Interviewer: The target is a flagellar protein from Bacilli, possibly a single domain of it: MNQLQTVFDITVEMKQILDKDISSNEREATIEQLNNLLLQREPFLEQLTPPFSEQEDLLGKKLVLLNQEVQHLMDQLFSTLKTEIKQMNRQKKSNKNYTNPYHNVHVMDGMYLDKKK

The starting antibody Fv, with each chain numbered sequentially: VH: DVQLQESGPSLVKPSQTLSLTCSVTGDLIFKGLSSWIRKFPGNRLEYMGYVLSERNFLYNPSLKSRISITRDTSKNQYYLDLNSVTTEDTATYYCANGVLFYWGQGTLVTVSA VL: DIVLTQSPATLSVTPGNSVSLSCRASQSVSFYLHWYQQKSHESPRLLIKYEDERDSGIPSRFSGSGSGTDFTLSINSVETEDFGMYFCQQFDKSPFTFGGGTKLEIK

Computed backbone of the complex, before any changes:
């Protein structure tokens, strides 16, 4: 229960950070914080093992819905950033290949949801 | 084991700026939303806003441009500034963290001429 | 803003009896609804988080339930230490809002 609760609470914080108007000035700091939260969440996810109690099953159902919401919000943020990167490349010389810093914001659904199912 | 403590003046004159400090100790320092909440006479609670970083914050629209919430991670503190106060800003002010799971003791601030 | 309406405003109860406190949201807040207890001269204490989950150390006589807009805090066999104010709070959508509170007092 404590591990699943920690995963859930971190994911709610991710939702609150994402579920507001995020200006272009705030976007980089927001993505950095999301990456930090994902890193904090990862070890608790890895420690989840079946069988789950009735309480854990109920919280887990909420987590599936919450994680889908967060994934949707992150996909929107990533799409907006991808558009801005293309525009920035047209306006100034690019001397190097971009590393997409937002690959790591992609989704943890398969890993945890497969464990749950 | 997170502890929050509000500090600052208990009396402020109208039109001045109310400035409060929240000091944070424990394992959850700056891992969640750093929030301010106030409780008016008559038991009405208002969420004032949060700070996450210099560029990431959220303020209740009811406070318009009067509010600023900032933080100093080197001191483990975050701050409330409320400009142009009136007697209607008299309240008990709380700092809170962790999606409002950890609350300070609260500090009563009276706005009076 | 999402308005949370708590009822009744005051609830008088004899210790040992059970009570239910209501919180109704003006629009769905899904399960993002918390319940707090606040006694005189104390800060709020989290009782129930995310609609129906007791916080650590909260006695099992407290329970929560809900349906997105209608939420209930139940206290089975009220004890003398349970008297005080009870607030619901949503944080589905900013600005986060609180209910007006229910005062639980001895009959």
């Amino acid at each position: 229960m404590n591990q699943l609760q920690t995963v859930f609470d971190i994911t709610v914080e991710m939702k609150q950070i994402l579920d507001k108007d995020i200006s272009s000035n705030e976007r980089e700091a927001t993505i950095e914080q999301l990456n930090n939260l994902l890193l904090q969440r990862e070890p608790f996810l890895e420690q989840l093992t079946p069988p789950f109690s009735e309480q854990e099953d109920l919280l887990g159902k909420k987590l599936v819905l919450l994680n889908q919401e967060v994934q949707h919000l992150m996909d929107q943020l990533f799409s907006t950033l991808k558009t801005e990167i293309k525009q920035m490349n047209r306006q100034k010389k690019s001397n190097k290949n971009y590393t997409n810093p937002y690959h790591n914001v992609h989704v943890m659904d398969g890993m945890y949801l497969d464990k749950k199912k | 084991d997170v502890q929050l403590q509000e500090s600052g003046p208990s009396l402020v004159k109208p039109s001045q700026t109310l400035s409060l400090t929240c000091s944070v100790t424990g394992d959850l320092i700056f891992k969640g939303l750093s929030s301010w909440i106030r409780k008016f006479p008559g038991n009405r609670l208002e969420y004032m806003g949060y700070v996450l970083s210099e560029r990431n914050f959220l303020y209740n629209p009811s406070l318009k441009s009067r509010i600023s919430i900032t933080r100093d991670t080197s001191k483990n503190q975050y701050y409330l500034d409320l400009n142009s106060v009136t007697t209607e800003d008299t309240a008990t002010y709380y700092c809170a963290n962790g999606v409002l799971f950890y609350w300070g003791q609260g500090t009563l601030v009276t706005v009076s001429a | 803003d999402i308005v949370l309406t708590q009822s009744p405003a005051t609830l008088s109860v004899t210790p040992g009896n059970s009570v239910s406190l209501s919180c109704r949201a003006s629009q769905s807040v899904s399960f993002y609804l918390h319940w707090y207890q606040q006694k005189s001269h104390e800060s709020p204490r989290l009782l129930i988080k995310y609609e129906d989950e007791r916080d650590s150390g909260i006695p099992s006589r407290f329970s929560g339930s809900g349906s997105g807009t209608d939420f209930t805090l139940s206290i089975n066999s009220v004890e003398t230490e349970d008297f005080g104010m009870y607030f619901c709070q949503q944080f589905d959508k900013s600005p986060f809002t609180f209910g007006g509170g229910t005062k639980l007092e001895i009959k």

Designer: All structures and binding effects discussed here are computed predictions rather than measurements.

Interviewer: The first round is LC Y32W. The tyrosine rests against the target's Lys15 and Leu66 and hydrogen-bonds to Glu69. What does tryptophan do?

Designer: The predicted effect is strongly negative, so we keep the starting design. The complex can no longer be placed reliably, leaving no contacts to inspect. Tryptophan is bulkier and lacks the hydroxyl, so it probably fits poorly between those target residues.

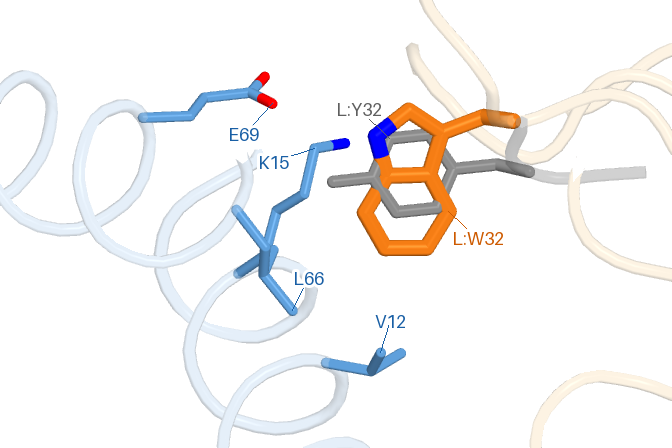
LC Y32W with the target's Val12, Lys15, Leu66 and Glu69; in close-ups the old side chain is gray, the new one orange and target residues blue. In every panel, a dashed line is a polar contact in that particular model; the text goes by what most predictions agree on, which may be fewer bonds.

Interviewer: What about HC G32L, where the glycine only grazes the target's Glu13?

Designer: This has a large negative predicted effect and is dropped. Again, no dependable binding arrangement emerges. One possibility is that a nonpolar side chain is unwelcome beside the charged glutamate, to which it offers no hydrogen bond.

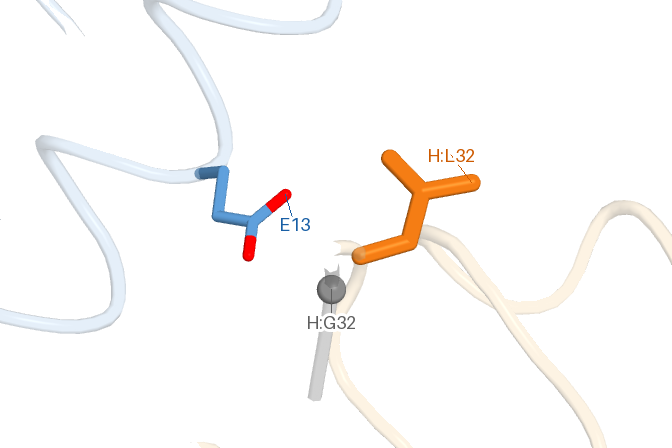
HC G32L beside the target's Glu13.

Interviewer: LC Asp92 forms a salt bridge and a backbone hydrogen bond with the target's Lys15, and sits near the like-charged Asp19 and Glu69. How does D92E fare?

Designer: The predicted effect is negative, and aspartate stays. Glutamate keeps both links to Lys15 and is no longer close to Asp19, though it remains near Glu69, which LC Tyr32 now packs against. These contacts don't explain the setback.

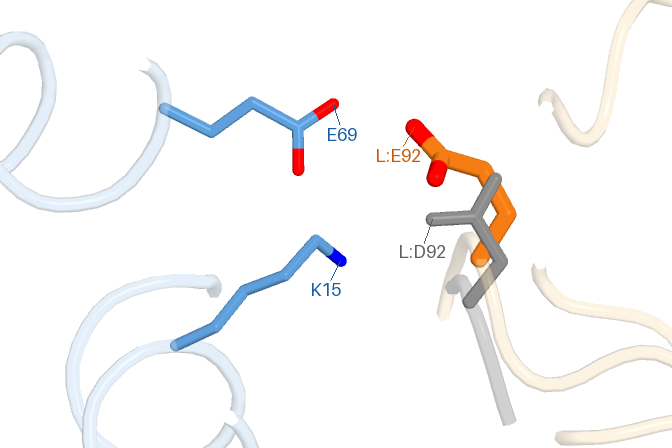
LC D92E with the target's Lys15 and Glu69.

Interviewer: Back at HC Gly32, with its faint contact to the target's Glu13, what happens with G32A?

Designer: Its predicted effect is negative, though milder than leucine's, so glycine remains. Alanine still just brushes Glu13. It may give up glycine's backbone freedom without gaining a polar interaction in return.

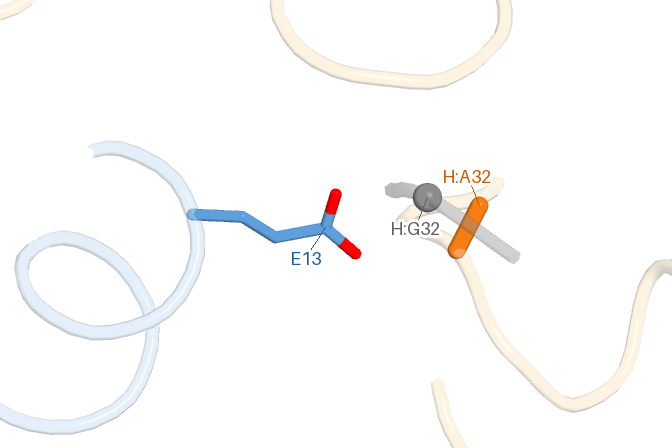
HC G32A next to the target's Glu13.

Interviewer: LC Arg54, in CDR-L2, has no consistent contact with the target. Does R54Y matter?

Designer: It does: the predicted effect is negative, and we leave it out. Tyrosine finds no lasting contact either, although LC Tyr32 gains packing on the target's Glu69. Any cause is presumably indirect, perhaps a change in charge or in support for the loop.

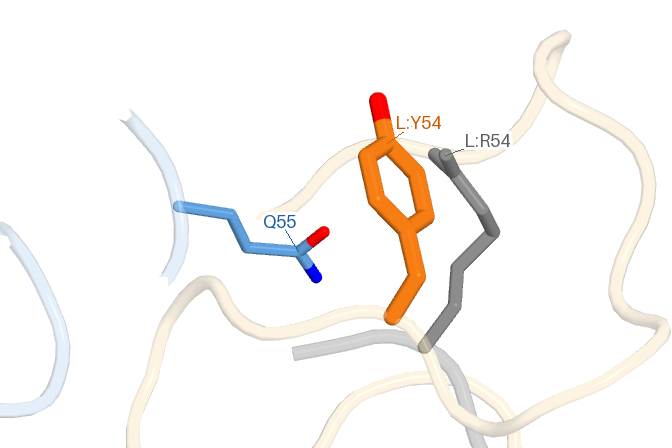
LC R54Y with the target's Gln55.

Interviewer: And HC K31H? The lysine lightly touches the target's Glu13 and Gln40.

Designer: The predicted effect comes out negative, so the starting design is still the current lead. Histidine makes a hydrogen bond to Gln40, but it is shorter and mostly uncharged. Losing a positive charge near Glu13 may cost more than that bond returns.

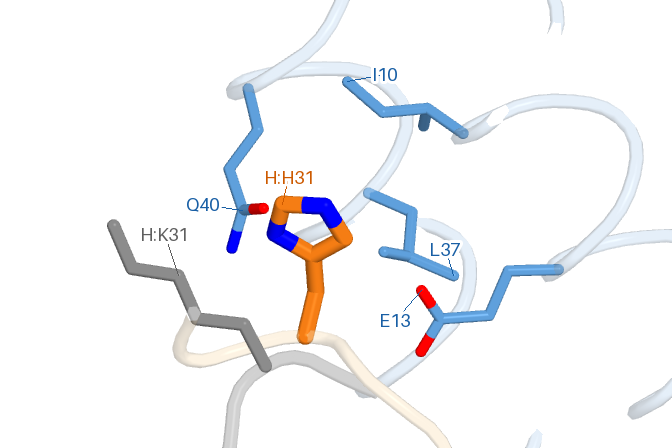
HC K31H among the target's Ile10, Glu13, Leu37 and Gln40.

Interviewer: LC Glu53 makes only glancing contact with the target's Gln5 and Leu59. What comes of E53Y?

Designer: A positive predicted effect, which makes this the current lead. Tyrosine hydrogen-bonds to Gln5 and packs against Gln5, Gln55 and Leu59. Nearby, the framework residue LC Lys49 gains packing on Gln5 and a salt bridge to the target's Asp9. The ring likely covers this partly hydrophobic surface better than a carboxylate, and removing the negative charge may free Lys49 to pair with Asp9.

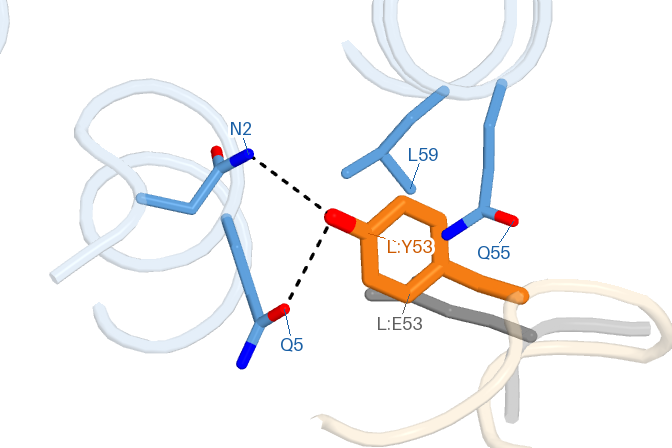
LC E53Y with the target's Asn2, Gln5, Gln55 and Leu59.

Interviewer: On that background comes LC F31Y. The phenylalanine lies against the target's Phe8 and Lys62. What does a hydroxyl change?

Designer: It brings a negative predicted effect, so phenylalanine stays. Tyrosine retains the packing and adds a hydrogen bond to the backbone of Lys62. Burying a hydroxyl means stripping water from it, and a bond to a helical backbone that probably already has partners may not repay that cost.

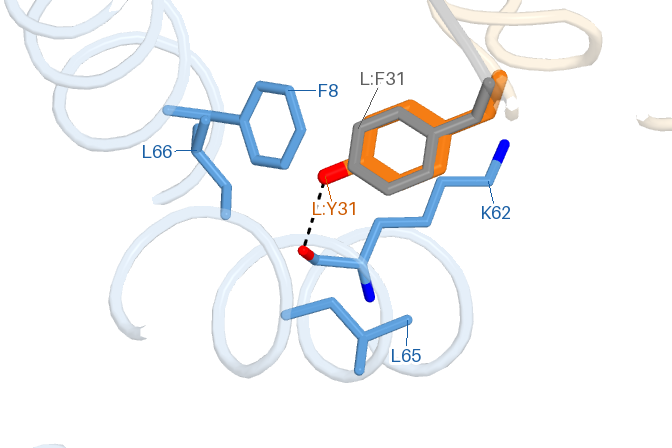
LC F31Y with the target's Phe8, Lys62, Leu65 and Leu66.

Interviewer: In the current lead, HC Leu52 packs against the target's Ile17. How does L52W compare?

Designer: The predicted effect is about neutral, and the mutation isn't adopted. Tryptophan keeps Ile17 and spreads onto Ala29, Thr30 and Gln33. The wider footprint brings no clear benefit, perhaps because accommodating such a large ring offsets the added packing.

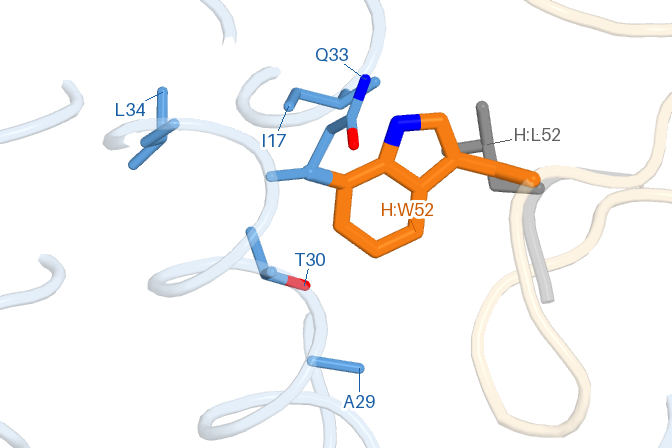
HC L52W with the target's Ile17, Ala29, Thr30, Gln33 and Leu34.

Interviewer: And HC L52F, replacing the same leucine on the target's Ile17?

Designer: Here the predicted effect is positive, and it joins LC E53Y in the current lead. Phenylalanine packs on Ile17, Gln33 and Leu37. Around it, HC Tyr50 hydrogen-bonds to the target's Gln16 backbone, HC Ser53 hydrogen-bonds to Gln33, and HC Arg55 packs on Ala29, while LC Lys49 loses its packing on Gln5. This ring reaches the hydrophobic Leu37, which tryptophan does not, and seems to seat CDR-H2 better.

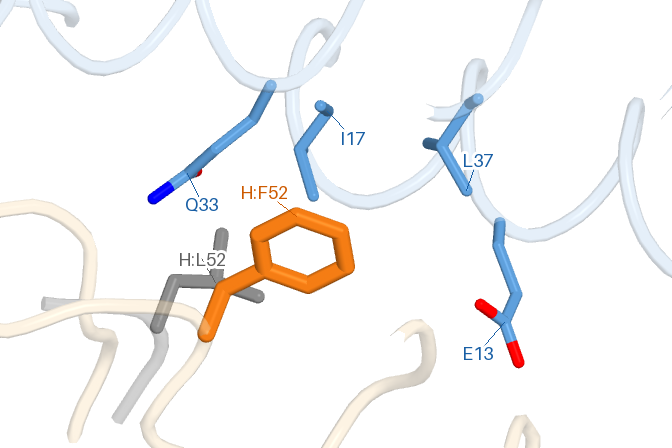
HC L52F with the target's Glu13, Ile17, Gln33 and Leu37.

Interviewer: LC Phe91 rests on the target's Val12 and uses its backbone to hydrogen-bond to Gln16. What does F91L do?

Designer: Essentially nothing changes in predicted binding, so we keep phenylalanine. Leucine preserves the backbone bond but loses Val12. Meanwhile, HC Val99 gains packing on the target's Asp9, and LC Lys49 on Gln5. Either those gains compensate or the ring contributes little.

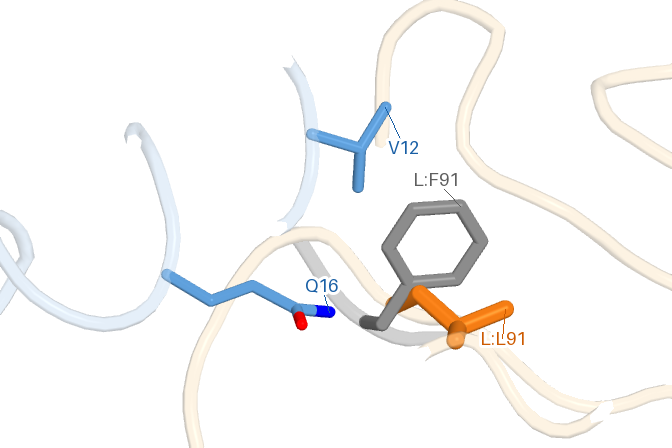
LC F91L with the target's Val12 and Gln16.

Interviewer: LC Tyr50 packs on the target's Phe8 and Val12, hydrogen-bonds to Asp9, and bonds through its backbone to Lys62. What happens with Y50F?

Designer: The predicted effect is sharply negative, and the current lead stands. Phenylalanine keeps the packing and the backbone bond, but the hydrogen bond to Asp9 disappears. So do the LC Lys49 salt bridge to Asp9 and the packing of LC Tyr53 on Gln5 and HC Lys31 on Gln40, although LC Phe91 gains packing on Gln16. Since only a hydroxyl is removed, it likely anchors the polar network around Asp9.

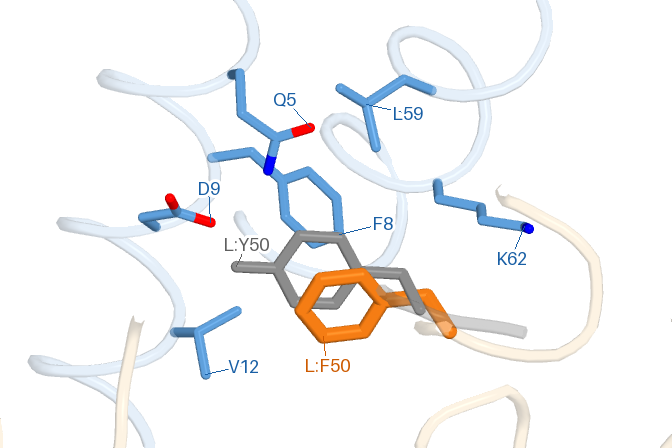
LC Y50F with the target's Gln5, Phe8, Asp9, Val12, Leu59 and Lys62.

Interviewer: What about LC Y50M, with methionine facing those same partners on the target?

Designer: That also has a large negative predicted effect and is set aside. The modelled complex has no trustworthy arrangement. Methionine is hydrophobic, but it supplies neither a flat ring for Phe8 nor a hydrogen-bond donor for Asp9, which plausibly accounts for the result.

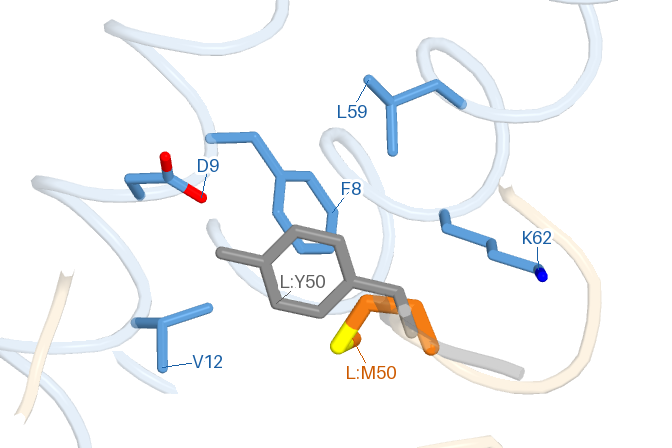
LC Y50M with the target's Phe8, Asp9, Val12, Leu59 and Lys62.

Interviewer: LC Y50S puts a hydroxyl on a short side chain in place of that tyrosine. How does it fare?

Designer: Strongly negative, in the prediction, so tyrosine stays. Serine retains contact with the target's Phe8 and the backbone bond to Lys62, but loses Val12 and Asp9. LC Glu51 gains a salt bridge to Lys62, while HC Lys31 loses its packing on Gln40. The position appears to need a hydroxyl held far enough out to reach Asp9.

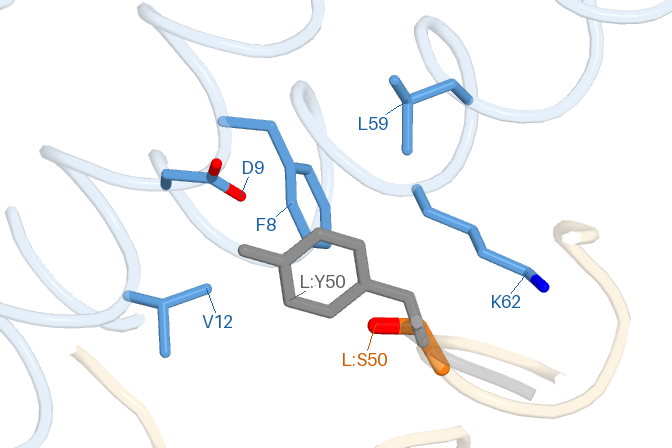
LC Y50S with the target's Phe8, Asp9, Val12, Leu59 and Lys62.

Interviewer: LC Ser94, in CDR-L3, makes no sustained contact with the target. What is the result of S94Q?

Designer: The predicted effect is positive, so the current lead now carries it alongside LC E53Y and HC L52F. Glutamine just reaches the target's Gln16. A longer, neutral polar side chain may suit this edge of the interface, but so faint a contact doesn't really explain the gain.

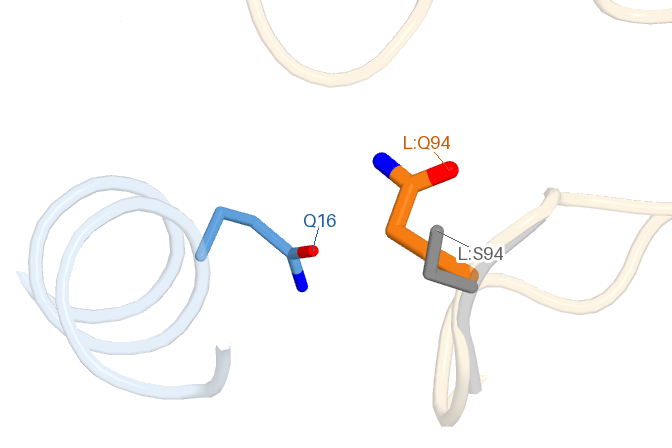
LC S94Q near the target's Gln16.

Interviewer: HC Val99, in CDR-H3, sits against the target's Val12 and Glu13. What does V99L give?

Designer: A negative predicted effect, so valine is retained. Leucine adds packing on Asp9, HC Gly98 gains a backbone hydrogen bond to Gln16, and LC Lys49 packs on Gln5. However, HC Phe52 comes off Leu37, HC Asn56 loses its hydrogen bond to Lys20, and LC Phe91 loses its backbone bond to Gln16. The larger side chain probably nudges the target helix away from established partners.

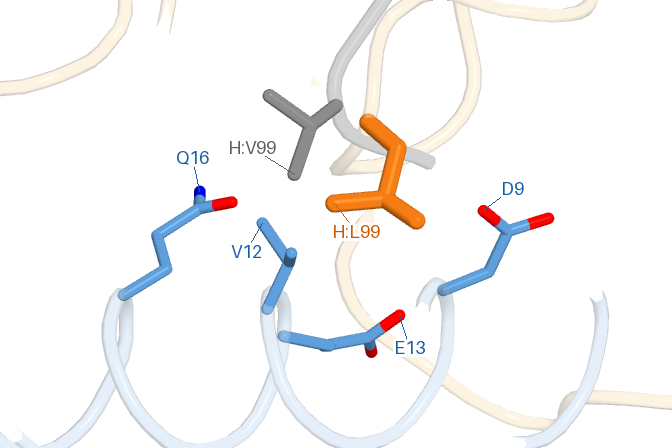
HC V99L with the target's Asp9, Val12, Glu13 and Gln16.

Interviewer: What about HC G32H, at the glycine that skims the target's Glu13?

Designer: Its predicted effect is roughly neutral, and it isn't carried forward. Histidine packs against Glu13 and hydrogen-bonds to it, while the HC Lys31 backbone gains a hydrogen bond to Gln40. Size alone therefore seems not to explain leucine and alanine, although they were tried on the starting design. A polar partner for Glu13 may just repay the cost of replacing glycine.

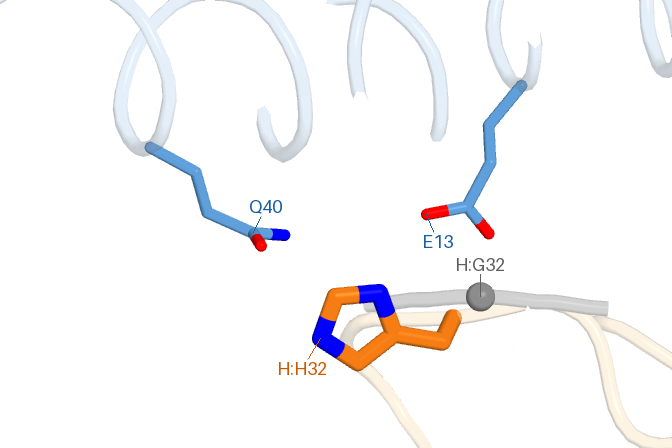
HC G32H with the target's Glu13 and Gln40.

Interviewer: Which design is best overall?

Designer: The one with LC E53Y + HC L52F + LC S94Q. Their combined predicted effect is strongly positive relative to the start, and the interface is modelled with confidence.

Its sequence is: VH: DVQLQESGPSLVKPSQTLSLTCSVTGDLIFKGLSSWIRKFPGNRLEYMGYVFSERNFLYNPSLKSRISITRDTSKNQYYLDLNSVTTEDTATYYCANGVLFYWGQGTLVTVSA VL: DIVLTQSPATLSVTPGNSVSLSCRASQSVSFYLHWYQQKSHESPRLLIKYEDYRDSGIPSRFSGSGSGTDFTLSINSVETEDFGMYFCQQFDKQPFTFGGGTKLEIK

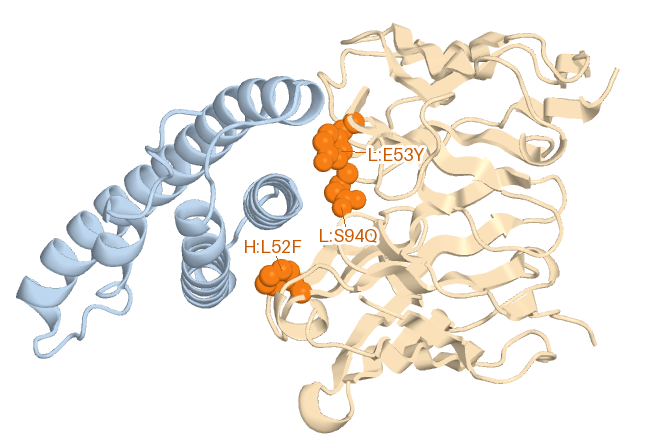
The whole final complex, with the target pale blue, the binder pale orange and side chains that differ from the start as orange spheres.

Interviewer: So what does this target want from a binder?

Designer: The predictions favor tyrosines where a ring can pack and a hydroxyl can reach a target carboxylate. LC Tyr50 covers Phe8 and Val12 while bonding to Asp9, and LC Tyr32 lies on Lys15 and Leu66 while bonding to Glu69. LC Tyr53 extends the packing over Gln5, Gln55 and Leu59.

Plain phenylalanine is favored at LC 31, against the target's Phe8, Lys62 and Leu65, and at HC 52, against Ile17, Gln33 and Leu37. Salt bridges run from LC Lys49, Asp52 and Asp92 to the target's Asp9, Lys62 and Lys15, respectively, while HC Asn56 and the HC Phe57 backbone hold Lys20. The predictions also prefer compact valine at HC 99 and glutamine at LC 94, and they tolerate leucine at LC 91.

They argue against replacing the tyrosines at LC 32 and 50, lengthening LC Asp92 or HC Val99, adding a hydroxyl at LC 31, and putting nonpolar side chains at HC 32. HC Lys31 and LC Arg54 also look best left alone. An extra hydrogen bond or a wider footprint is not enough by itself: the favored side chains fit their own patch and leave the main interactions around them intact.